# Substitutions at the interface between a minibinder and a UPF0175 protein

The target was a UPF0175 family protein from Acidobacteriota.

Target sequence: MDTVNVALPSALLKAAKLEEKNLSQEAARLLALELYREDKVSLERAAELCQTALAAFMDFAAKHGVPPLRYSLEDLEEERRSTDRLQV

Starting binder: MSESEEVEELLERLKKLSKVKRMKRFIKKLERMKENGVSEEVIKKALEFQIRYLIGLLKVLSKKPSEPLTEEDIQFVKNYYGEEVAEYLIKIRQ

Binding was never measured, and all structures and outcomes described here were computed predictions.

## The binder's second helix and the target's loop

The first variant changed the binder's arginine 22 to leucine, phenylalanine 26 to tyrosine and tyrosine 88 to phenylalanine. The arginine had formed salt bridges with target Asp39 and Asp75, the phenylalanine had covered target Pro68 and Leu69, and the tyrosine had hydrogen-bonded to target Glu77. The combination was expected to hurt badly. The binder could no longer be placed reliably; losing the arginine's charge was one plausible cause.

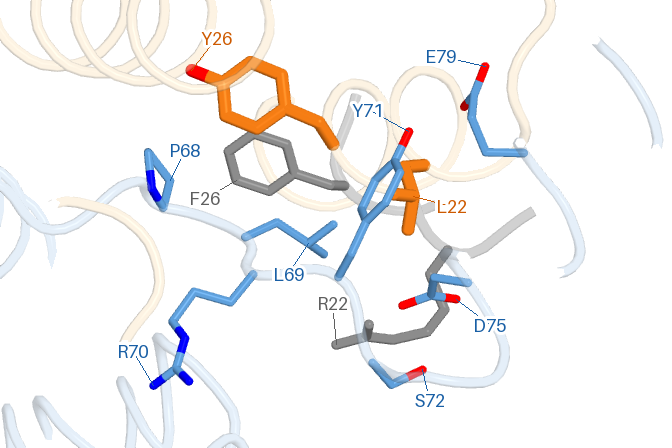
Arginine 22 to leucine and phenylalanine 26 to tyrosine are overlaid on the parent's pose, with old side chains gray, new ones orange and target residues, including Leu69 and Asp75, blue. The close-ups each come from a single predicted structure, whose polar contacts are dashed; the text counts only contacts that most of the models share.

Serine 18 to glutamate, methionine 23 to tryptophan and lysine 45 to histidine came next. The serine had hydrogen-bonded to target Tyr71 and the methionine had touched target Leu69, while the lysine lacked a steady partner. These too were expected to hurt severely, and the parent sequence stayed unchanged. No dependable structure emerged to explain why.

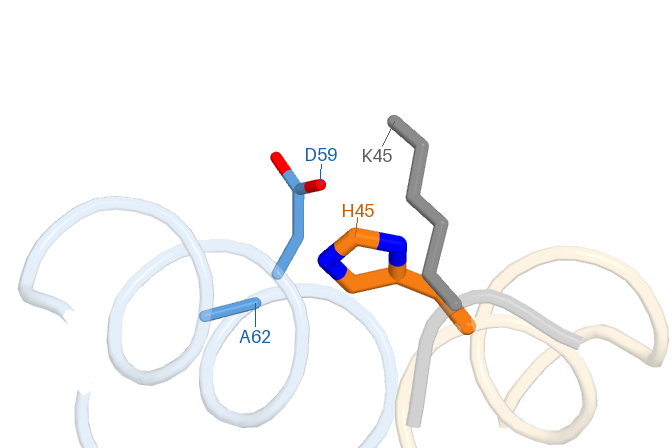
Lysine 45 to histidine is overlaid on the parent's pose near target Asp59 and Ala62.

## The third helix and its neighbors

Another variant took valine 42 to alanine, phenylalanine 49 to valine and serine 62 to lysine. The valine had rested on target Ala55 and Met58, the phenylalanine on target Ala62, and the serine on nothing consistently. This set was expected to help and became the parent sequence. Binder Ala42 kept the same partners, Lys62 grazed target Thr83, and Val49 reached target Gly65 and Pro67 as well as Ala62. A smaller side chain may have fitted better where the target's helix turns into a loop, although no variant isolated it.

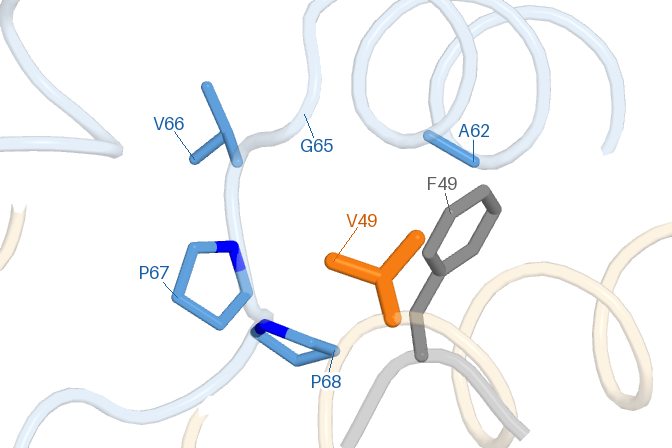
Phenylalanine 49 to valine appears beside target Ala62, Gly65 and Pro67.

Alanine 46 to glycine was combined with leucine 57 to phenylalanine and glutamate 84 to arginine. Only the leucine had made substantial contact, with target Tyr71 and Leu76. The substitutions were expected to hurt and were dropped. Binder Phe57 kept only target Leu76, suggesting a poorer fit for the ring, and glycine may have loosened the helix.

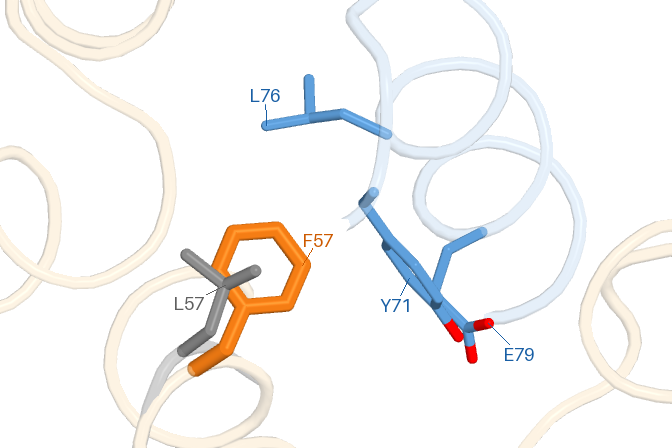
Leucine 57 to phenylalanine is shown with target Tyr71 and Leu76.

The next variant changed lysine 45 to tyrosine, glutamate 84 to glutamine and valine 85 to isoleucine. In this parent the lysine paired with target Asp59, and the other two brushed target Leu73. Expected to hurt, the variant was set aside. Binder Tyr45 lay against target Ala62 and Lys63, while the other new residues met target Leu73. That packing perhaps failed to repay the lost salt bridge.

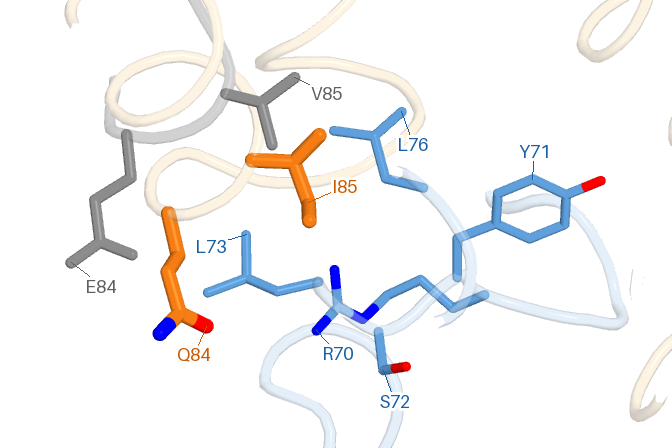
Valine 85 to isoleucine and glutamate 84 to glutamine appear near target Leu73 and Leu76.

## Around the target's Arg70 and Asp75

Arginine 22 to tyrosine was paired with tyrosine 53 to histidine. Besides its salt bridges, the arginine had hydrogen-bonded to the backbone of target Arg70; the tyrosine had bonded to that of target Gly65 and leaned on Pro67. The pair was expected to hurt greatly. With the binding geometry now uncertain, neither substitution could be singled out.

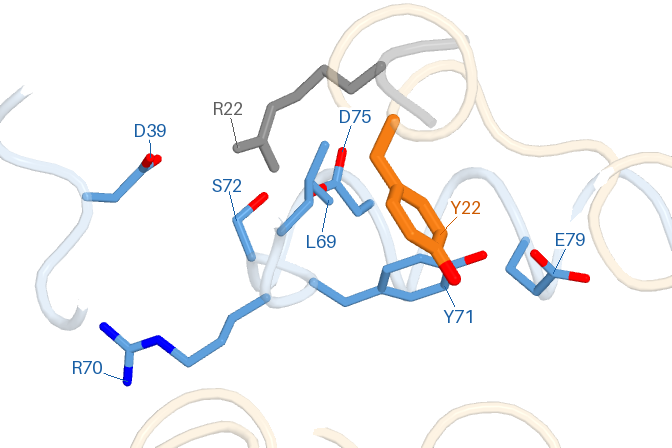
Arginine 22 to tyrosine is overlaid on the parent's pose near target Asp39, Arg70 and Asp75.

Arginine 22 to lysine then altered the same salt-bridging residue alone. It was expected to hurt, so arginine stayed. Lysine held target Asp75 and the Arg70 backbone but missed Asp39, and binder Lys19 lost contact with target Glu79 and Ser82. Charge alone was apparently insufficient, perhaps because arginine's broad guanidinium group can engage more partners.

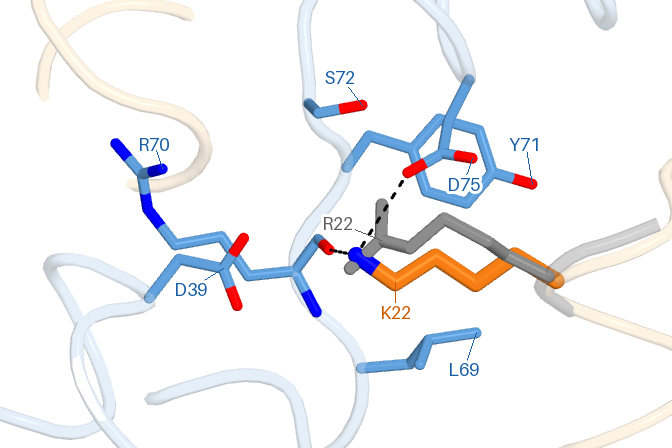
Arginine 22 to lysine is shown with target Asp39, Arg70 and Asp75.

## The target helix carrying Met58 and Asp59

Alanine 46 to isoleucine came with tyrosine 88 to arginine. The alanine had scarcely reached target Met58, Ala62 and Pro68, whereas the tyrosine had contacted target Leu73, Leu76 and Glu77. Together they were expected to help, and both were carried forward. Binder Ile46 settled against target Met58, Asp59 and Pro68, while binder Arg88 only skimmed target Leu73. Filling a largely hydrophobic gap seemed the likelier benefit, but the two were not tested separately.

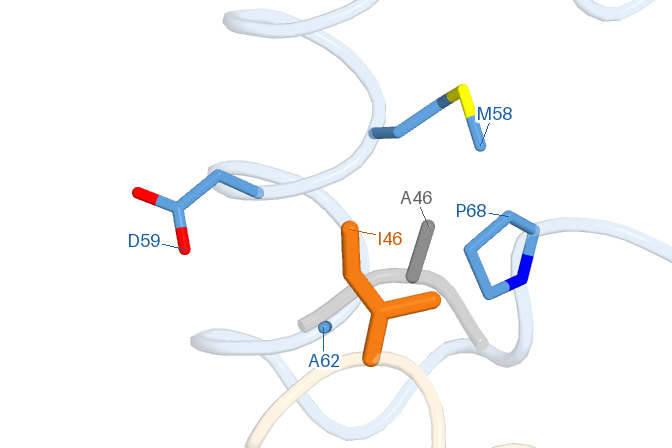
Alanine 46 to isoleucine appears among target Met58, Asp59 and Pro68.

Lysine 45 to asparagine replaced a side chain that now lay along target Ala62 and Lys63. This single substitution was expected to help and entered the parent sequence. The asparagine hydrogen-bonded to target Asp59. A short, neutral donor probably suited that carboxylate without putting positive charge beside target Lys63.

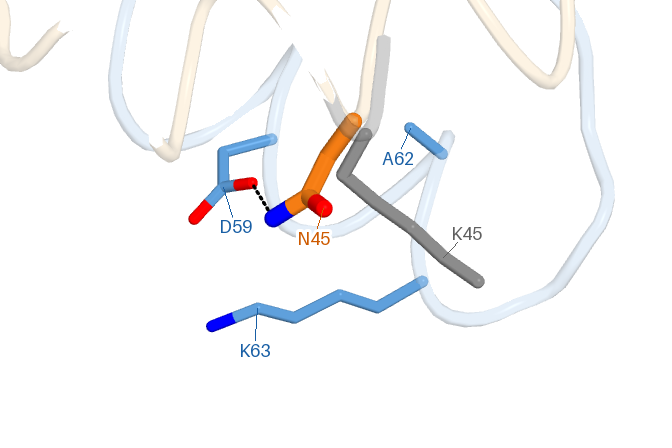
Lysine 45 to asparagine is shown with target Asp59, Ala62 and Lys63.

Asparagine 45 to valine, leucine 54 to methionine and leucine 58 to lysine followed, at positions touching target Asp59, Tyr71 and Glu79, respectively. They were expected to hurt considerably. Binder Met54 kept its partner and Lys58 gained a salt bridge to target Glu79, but Val45 could not hydrogen-bond to target Asp59. The new ion pair may have been poor compensation for that bond and for leucine's packing.

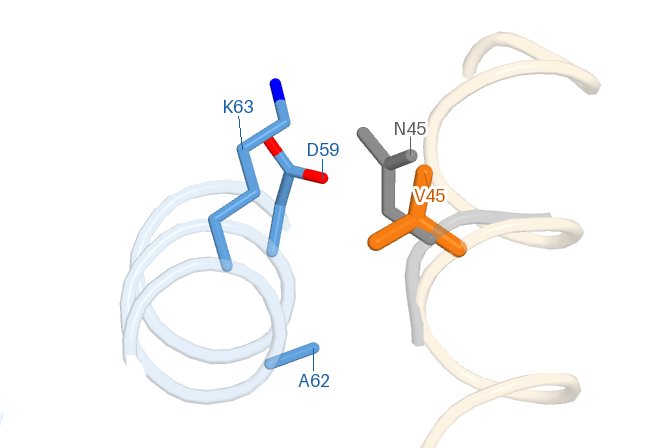
Asparagine 45 to valine appears beside target Asp59 and Ala62.

## The binder's loop at position 20

One variant combined leucine 11 to methionine, valine 20 to threonine and lysine 29 to methionine. The leucine had no regular target contact, the valine sat among target Tyr71, Asp75, Glu78 and Glu79, and the lysine paired with target Glu44. The set was expected to hurt sharply. Binder Thr20 lost target Tyr71 and Asp75, and binder Met29 traded the salt bridge for contact with target Met58. Either loss could have mattered.

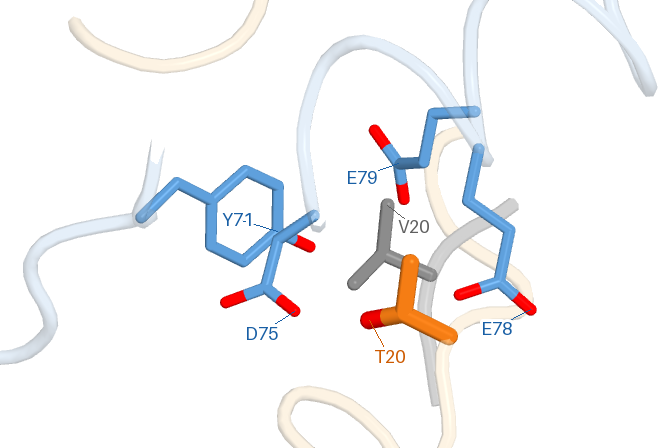
Valine 20 to threonine is shown among target Tyr71, Asp75, Glu78 and Glu79.

Valine 20 to serine revisited that site, alongside isoleucine 46 to alanine and glutamine 50 to serine. The isoleucine had filled the space by target Met58, and the glutamine had bonded to the backbone of target Leu69. This variant was also expected to hurt badly. Binder Ser20 hydrogen-bonded to target Glu79 in place of valine's packing, and the other two barely reached the target. All three were probably too short.

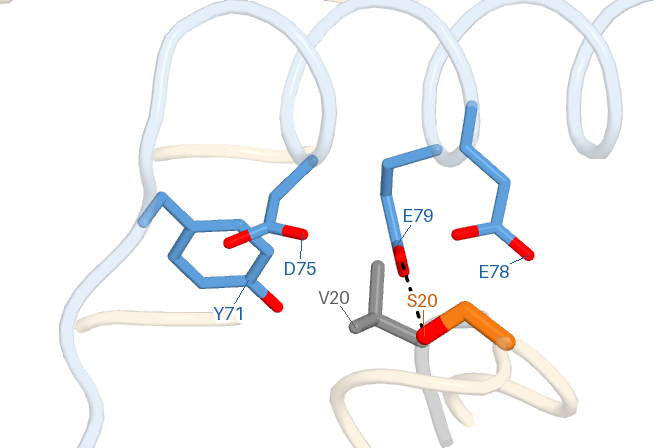
Valine 20 to serine appears near target Tyr71 and Glu79.

Valine 20 to isoleucine was tried with phenylalanine 26 to arginine and isoleucine 92 to alanine. The phenylalanine had covered target Met58, Pro68 and Leu69, and the old isoleucine had contacted target Leu73 and Arg80. These substitutions were expected to hurt. Binder Ile20 retained valine's partners, but Arg26 kept only target Leu69 and Ala92 made no lasting contact, pointing toward lost hydrophobic packing at those two positions.

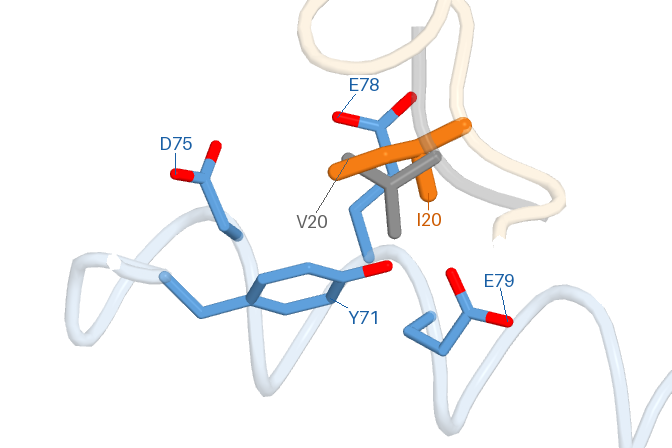
Valine 20 to isoleucine is shown with target Tyr71, Asp75, Glu78 and Glu79.

## The flanks of the interface

Methionine 33 to leucine changed a residue lying on target Ala55 and Met58. It was expected to make little difference and was not kept. Leucine touched only target Ala55, suggesting that methionine's extra reach was dispensable.

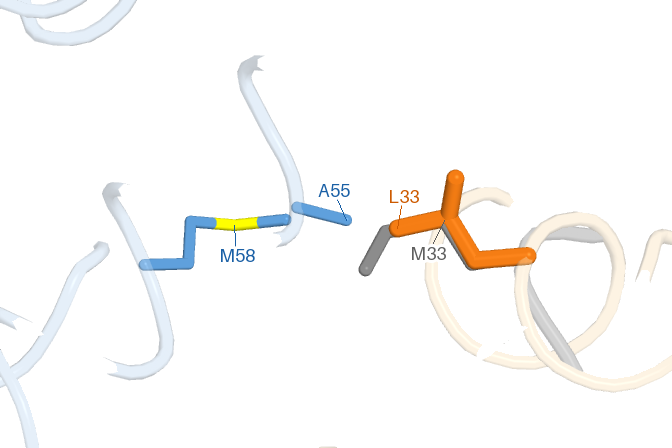
Methionine 33 to leucine appears beside target Ala55 and Met58.

Valine 20 to threonine was then made alone, in the niche beside target Tyr71. It was expected to hurt. Contacts with target Tyr71 and Asp75 disappeared again, and binder Lys19 lost its backbone hydrogen bond to target Glu79. Since threonine resembles valine in shape, the likely fault was a hydroxyl replacing a methyl group.

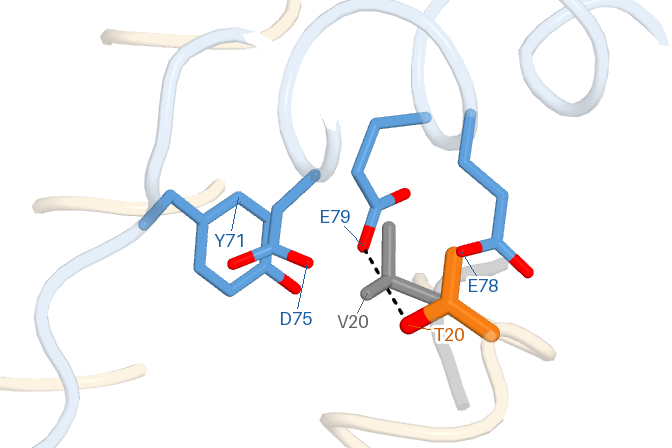
Valine 20 to threonine is shown against target Tyr71, Asp75 and Glu79.

Valine 85 to isoleucine involved a position with no persistent target contact in this parent. Expected neither to help nor to hurt, it was left out. The isoleucine merely grazed target Asp39, apparently too lightly to matter.

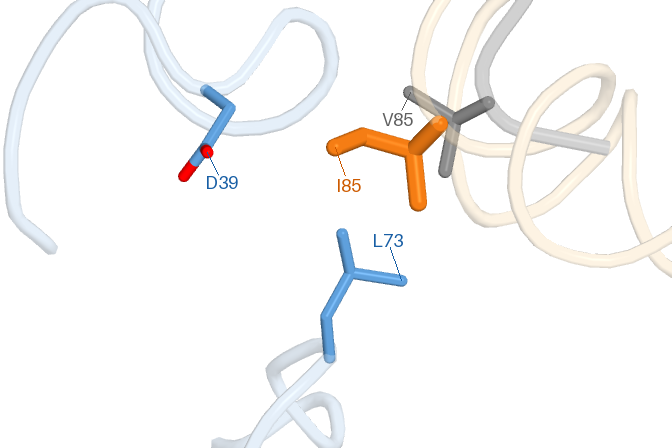
Valine 85 to isoleucine appears with target Asp39 and Leu73.

Valine 20 to threonine returned with glutamate 41 to serine, pairing the residue beside target Tyr71 with one lacking a steady partner. This was expected to hurt substantially. Threonine again kept only target Glu78 and Glu79, and the serine found no partner. The contacts did not explain why the pair fared worse than threonine alone.

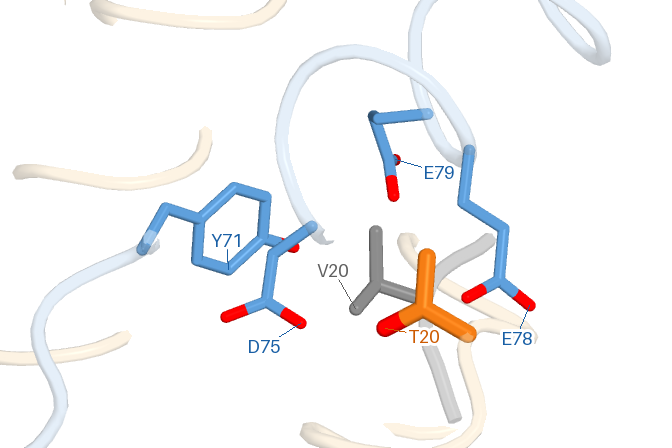
Valine 20 to threonine is drawn near target Tyr71, Glu78 and Glu79.

Tyrosine 80 to phenylalanine altered a residue that rested on target Pro67 and made a backbone hydrogen bond to target Arg70. No appreciable change was expected, and tyrosine stayed. Both contacts survived, implying that the hydroxyl added little.

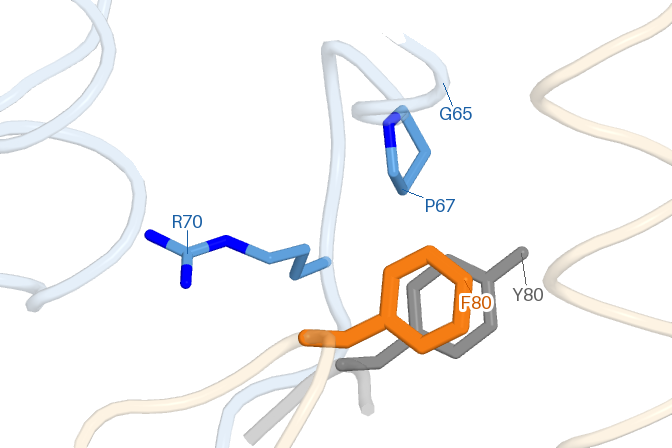
Tyrosine 80 to phenylalanine appears beside target Gly65, Pro67 and Arg70.

## The whole interface

The best design carried valine 42 to alanine, lysine 45 to asparagine, alanine 46 to isoleucine, phenylalanine 49 to valine, serine 62 to lysine and tyrosine 88 to arginine. Together these were expected to help greatly relative to the start, and the interface was predicted with confidence.

Final binder: MSESEEVEELLERLKKLSKVKRMKRFIKKLERMKENGVSEEAIKNILEVQIRYLIGLLKVLKKKPSEPLTEEDIQFVKNYYGEEVAERLIKIRQ

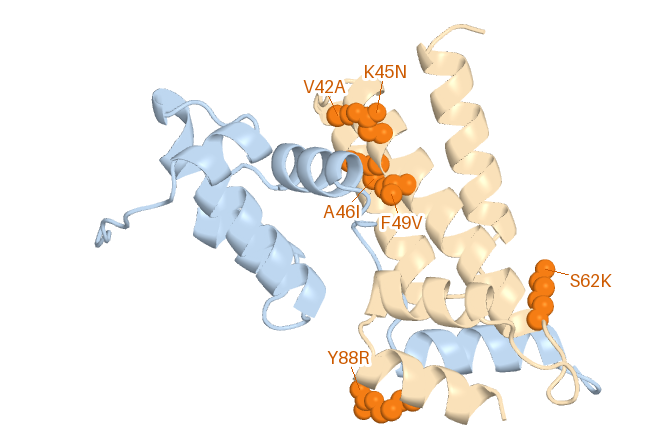
The final complex shows the target in pale blue and the binder in pale orange, with side chains that differ from the start as orange spheres.

Around the target's Tyr71 and nearby acidic residues, the predictions favored a nonpolar valine at binder position 20 and arginine at 22. Along the target's Met58 helix and the following loop, they favored a short hydrogen-bond donor at binder position 45, facing target Asp59. Evidence from combined substitutions also supported, in the binder, isoleucine at 46, a compact hydrophobic residue at 49, phenylalanine at 26, leucines at 54, 57 and 58, and Gln50 and Tyr53 bonding to the target's backbone.

Binder positions 33, 80 and 85 tolerated conservative substitutions. The predictions argued against putting a hydroxyl at position 20, replacing the binder's Arg22 even with lysine, or giving up established packing and hydrogen bonds for a new charged contact.